Student: The target is the molybdopterin synthase sulfur carrier subunit from Actinomycetota.

Target sequence: MATVRLFAAARDAAGTGRDELPGDTVGDVLSAARERYGPAFEAVLGTCKIWVNGEPAGPTDSIGTADELAVLPPVSGG

Starting minibinder: SLSAKEVERRQPKVFPKLMKLYNRRTDEYGVDDPLARETEQALMKYSAGKGADEALLREMEALVKKLQ

Tutor: Nothing here is measured; all structures and effects on binding are computed predictions.

Student: Is A48E predicted to favour binding or disfavour it?

Tutor: To favour it, so this design becomes the running best. The binder's Ala48, in helix 2, has no lasting contact with the target. The longer glutamate reaches the target's loop at Pro74 and Val75 and hydrogen-bonds to the Val75 backbone, which plausibly explains the gain.

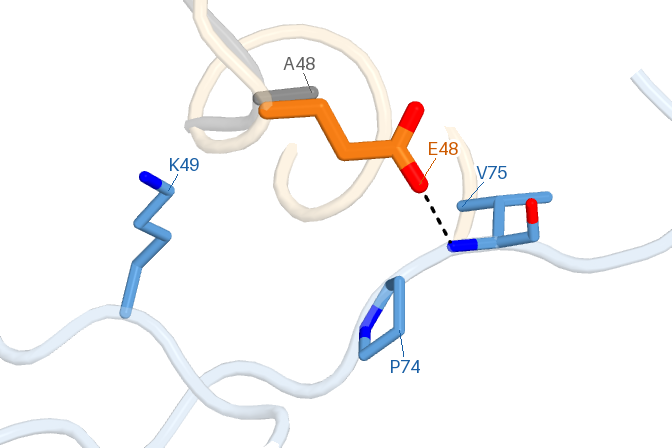
A48E beside target Lys49, Pro74 and Val75, with the old side chain gray, the new one orange and target residues blue. Each close-up shows one of several predicted models, with close polar atoms joined by dashes; the discussion ignores those that don't recur across predictions.

Student: I'm curious whether M44A leaves the target bound more firmly than the running best does.

Tutor: No, far less firmly in the prediction, so methionine stays. From helix 2, the binder's Met44 lies against target Ala8, Pro73 and Val75. With alanine, the binder cannot be placed reliably, suggesting that this nonpolar patch needs a long side chain to fill it.

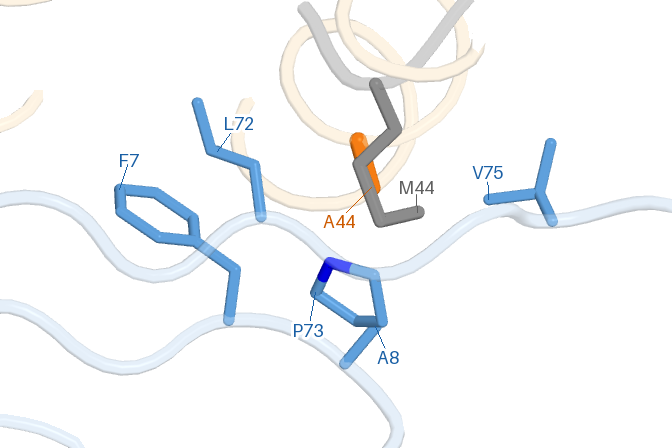
M44A with target Phe7, Ala8, Leu72, Pro73 and Val75.

Student: Is E40N likely to make the binder stickier?

Tutor: No, likely far less sticky, and it is dropped. The binder's Glu40, in helix 2, touches target Phe7 and Ala8, hydrogen-bonds to the Ala8 backbone and forms a salt bridge with Arg11. Asparagine gives no dependable binding arrangement, probably because it lacks both the reach and the charge.

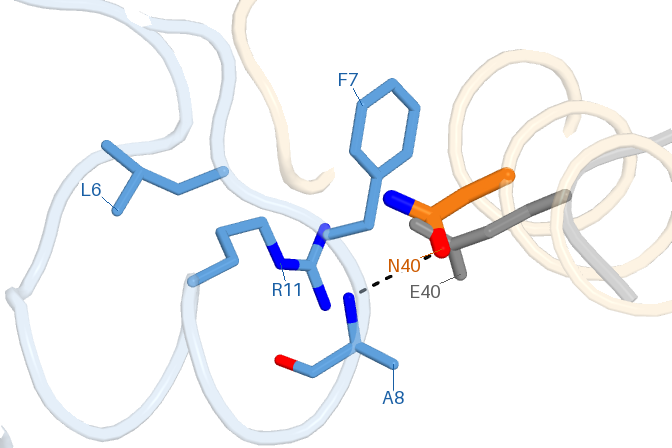
E40N with target Leu6, Phe7, Ala8 and Arg11.

Student: Does N23Q strengthen binding?

Tutor: No, predicted binding gets weaker, so it is not kept. The binder's Asn23, in helix 1, rests against target Arg5 and hydrogen-bonds to Glu68. Glutamine still meets Arg5 but loses that bond, and the binder's Asp27 loses its salt bridge to Arg5. The longer amide may fit this polar cluster poorly.

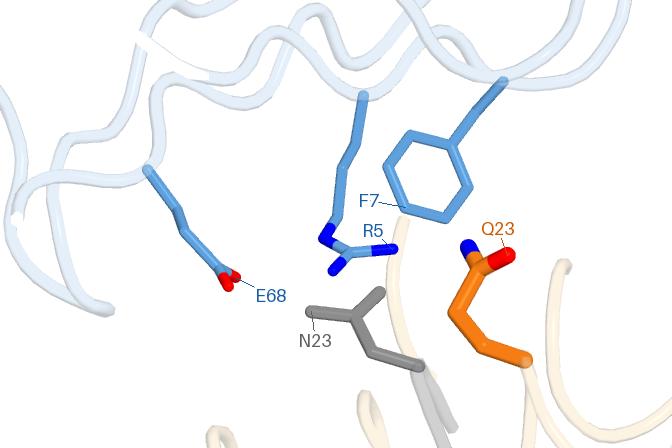
N23Q with target Arg5, Phe7 and Glu68.

Student: Does V14L give better affinity than the running best has?

Tutor: No, predicted affinity is about equal, and valine stays. Neither side chain at this helix 1 position engages the target steadily, so the extra bulk seems to have nothing to cover.

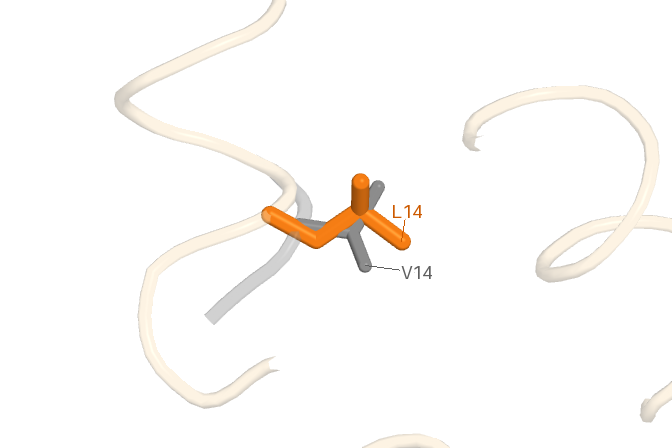
V14L, with no target residue near enough to draw.

Student: Does Q41L favour binding or disfavour it?

Tutor: Neither, the prediction suggests, so glutamine remains. The binder's Gln41, in helix 2, only grazes target Val75. Leucine settles against it, a reasonable nonpolar pairing, but apparently too minor to matter.

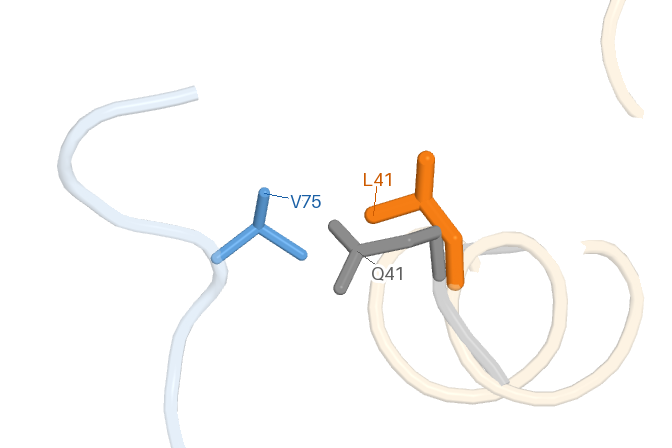
Q41L beside target Val75.

Student: Does N23S leave the target more firmly bound?

Tutor: No, about as firmly, as modelled, and the running best stands. Like the binder's Asn23, serine touches target Arg5 and hydrogen-bonds to Glu68. It also bonds to Arg5, as does the binder's Thr26 now. Such bonds compete with water, which may be why they add no clear benefit.

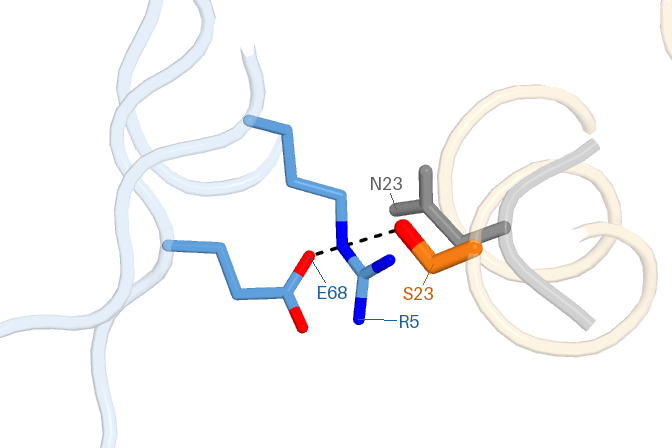
N23S with target Arg5 and Glu68.

Student: Is M19Y likely to make the binder stickier toward the target?

Tutor: No, likely unchanged, so the binder keeps Met19 in helix 1. Tyrosine preserves its contacts with target Phe7 and Ala70 and adds a hydrogen bond to Glu68. That bond may only repay the cost of stripping water from the polar groups.

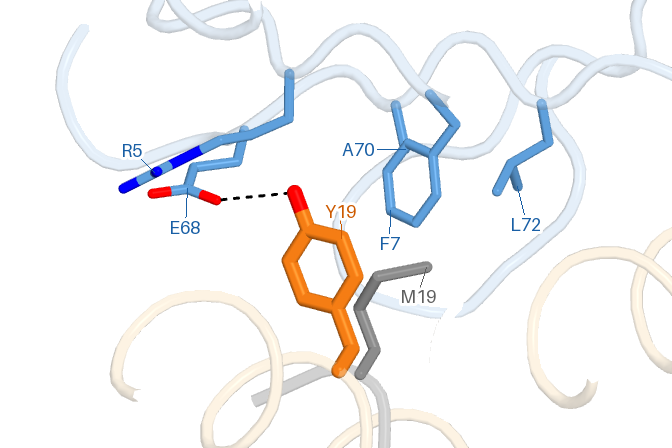
M19Y with target Arg5, Phe7, Glu68, Ala70 and Leu72.

Student: Does P12K strengthen binding to the target?

Tutor: Yes, it strengthens predicted binding and joins A48E in the running best. The contacts don't explain why: neither proline nor lysine at this helix 1 position steadily touches the target, and the binder's Ser47 loses contact with target Lys49. Replacing proline might steady the helix, but that is conjecture.

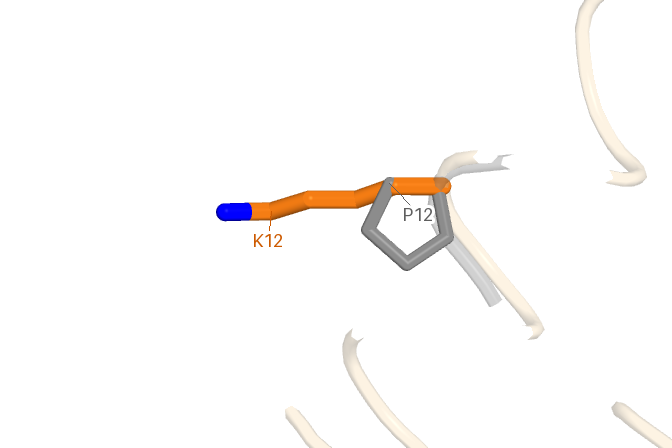
P12K, with no target residue close enough to show.

Student: Does N23F give this binder better affinity?

Tutor: Yes, far better predicted affinity, and it is carried forward. Phenylalanine gives up the hydrogen bond from binder Asn23 to target Glu68 and instead lies against target Arg5, Phe7 and Glu68. The binder's Met44 also gains contact with target Leu72, and its Ser47 hydrogen-bonds to target Lys49 and Trp51, although its Met19 leaves target Phe7. A broad ring seems to cover this patch better than the polar side chains do, and may seat the whole binder more snugly.

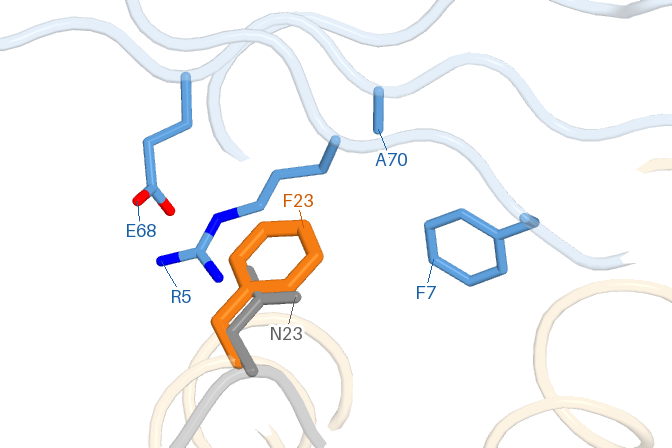
N23F with target Arg5, Phe7, Glu68 and Ala70.

Student: Is D27L expected to favour binding or disfavour it?

Tutor: To disfavour it greatly, so aspartate stays. The binder's Asp27, in helix 1, forms salt bridges with target Arg5 and Arg18, whereas leucine finds no steady partner. Binder Pro16 and Met44 also lose touch with target Gly54 and Leu72, respectively. The negative charge probably anchors this end of the helix.

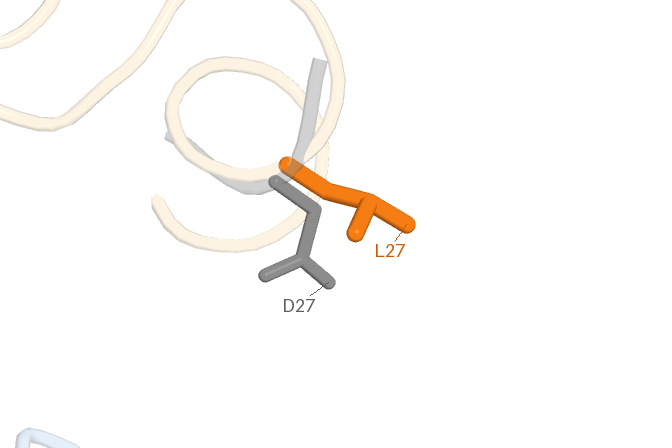
D27L, with the old binder overlaid on the new pose and no target residue near enough to draw.

Student: I'm curious whether the target is held more firmly with F15I.

Tutor: No, far less firmly by prediction, and it is discarded. Like the binder's Phe15 in helix 1, isoleucine meets target Trp51 and Gly54, but the surroundings shift. Binder Pro16 leaves target Gly54, binder Met19 trades target Ala70 and Leu72 for Phe7, and binder Ser47 leans on target Lys49. A smaller, branched side chain may seat the helix less well than a flat ring against tryptophan.

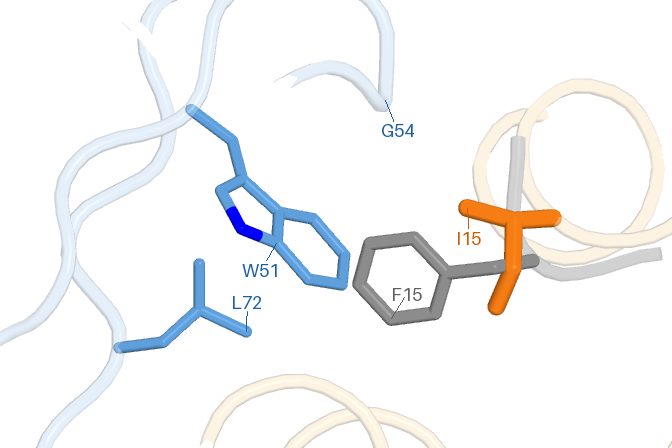
F15I with target Trp51, Gly54 and Leu72.

Student: Is L43V likely to make the binder stickier?

Tutor: No, likely less sticky, so the binder retains Leu43 in helix 2. Both side chains touch target Phe7. With valine, binder Glu48 gains contact with target Val75, but binder Met19 loses target Ala70 and Leu72, and binder Met44 loses Leu72 too. Leucine's length may support the packing around it.

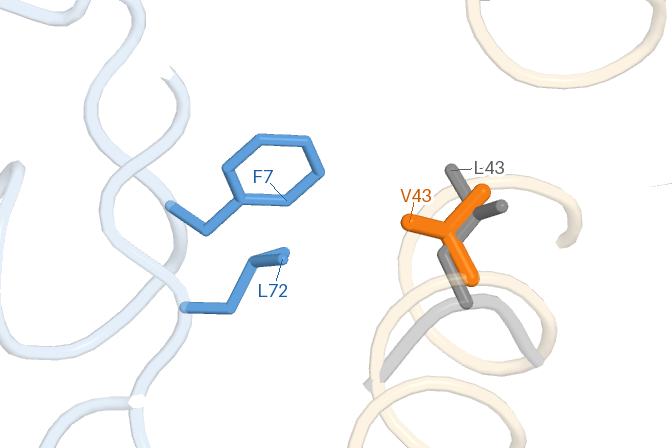
L43V with target Phe7 and Leu72.

Student: Does Q41L strengthen binding when made on the present running best?

Tutor: No, computed binding stays about the same, and it is not adopted. Leucine again rests on target Val75, which glutamine only brushes, so this contact appears unimportant in either background.

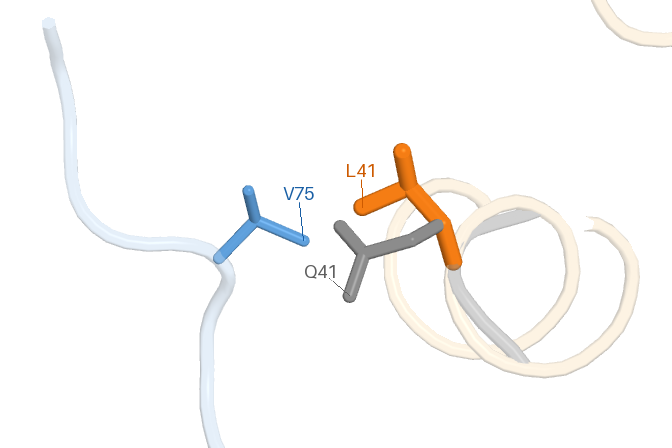
Q41L next to target Val75.

Student: Does P16T give better affinity than the running best has?

Tutor: No, modelled affinity is about equal, so the binder keeps Pro16 in helix 1. Threonine touches target Gly54 as proline does. Binder Lys12 gains a salt bridge with target Glu55 and binder Met19 reaches target Phe7, while binder Phe15 loses Gly54. These changes may offset one another.

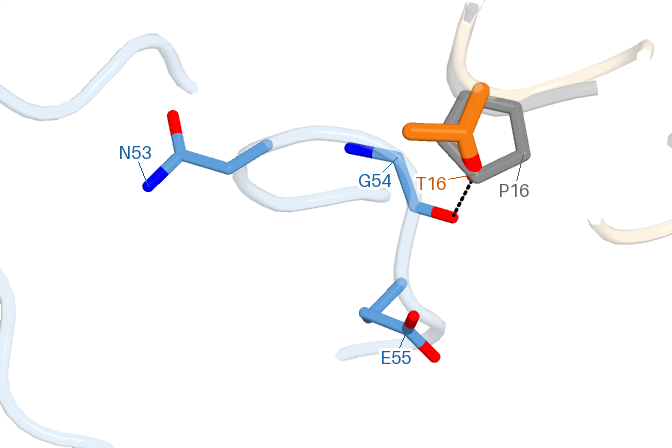
P16T with target Asn53, Gly54 and Glu55.

Student: Does P16Q favour binding or disfavour it?

Tutor: Neither, it seems from the prediction, and proline stays. Glutamine keeps the contact with target Gly54 and hydrogen-bonds to its backbone and to target Glu55, which also pairs with binder Lys12. Water may satisfy these polar groups about equally well.

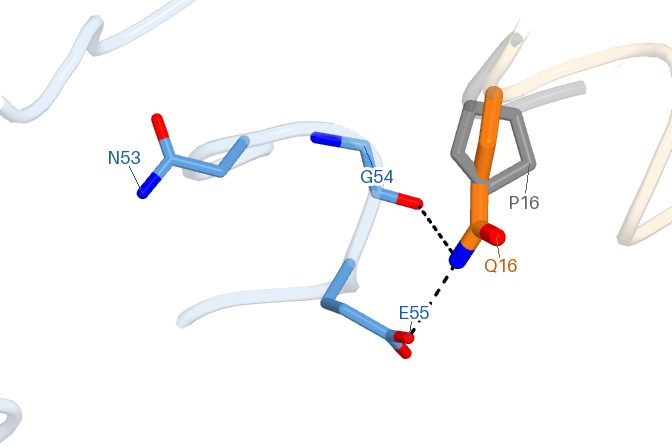
P16Q with target Asn53, Gly54 and Glu55.

Student: Which design is best overall?

Tutor: A48E+P12K+N23F, which has a confidently modelled interface and is predicted to bind far better than the start.

Its sequence: SLSAKEVERRQKKVFPKLMKLYFRRTDEYGVDDPLARETEQALMKYSEGKGADEALLREMEALVKKLQ

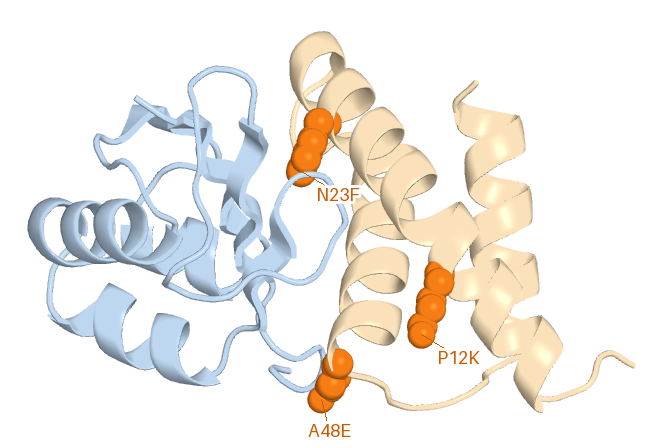
The final complex, with the target pale blue, the binder pale orange and the side chains of A48E+P12K+N23F as orange spheres.

Student: What does this target want from a binder?

Tutor: The predictions favour large nonpolar side chains over the target's Phe7, Trp51 and Leu72 and their neighbours. On the binder, that means aromatic rings at 15 and 23, leucine at 43 and methionine at 44. They also favour acidic residues: binder Asp27 facing target Arg5 and Arg18, binder Glu40 facing target Arg11, and binder Glu48 reaching the target's loop at Pro74. Lysine is preferred to proline at binder position 12, for reasons the contacts leave open.

They argue against shrinking those nonpolar side chains or removing the charges opposite the arginines. Extra hydrogen bonds from binder positions 16, 19 or 23 bring no clear predicted gain, and neither does leucine at 14 or 41.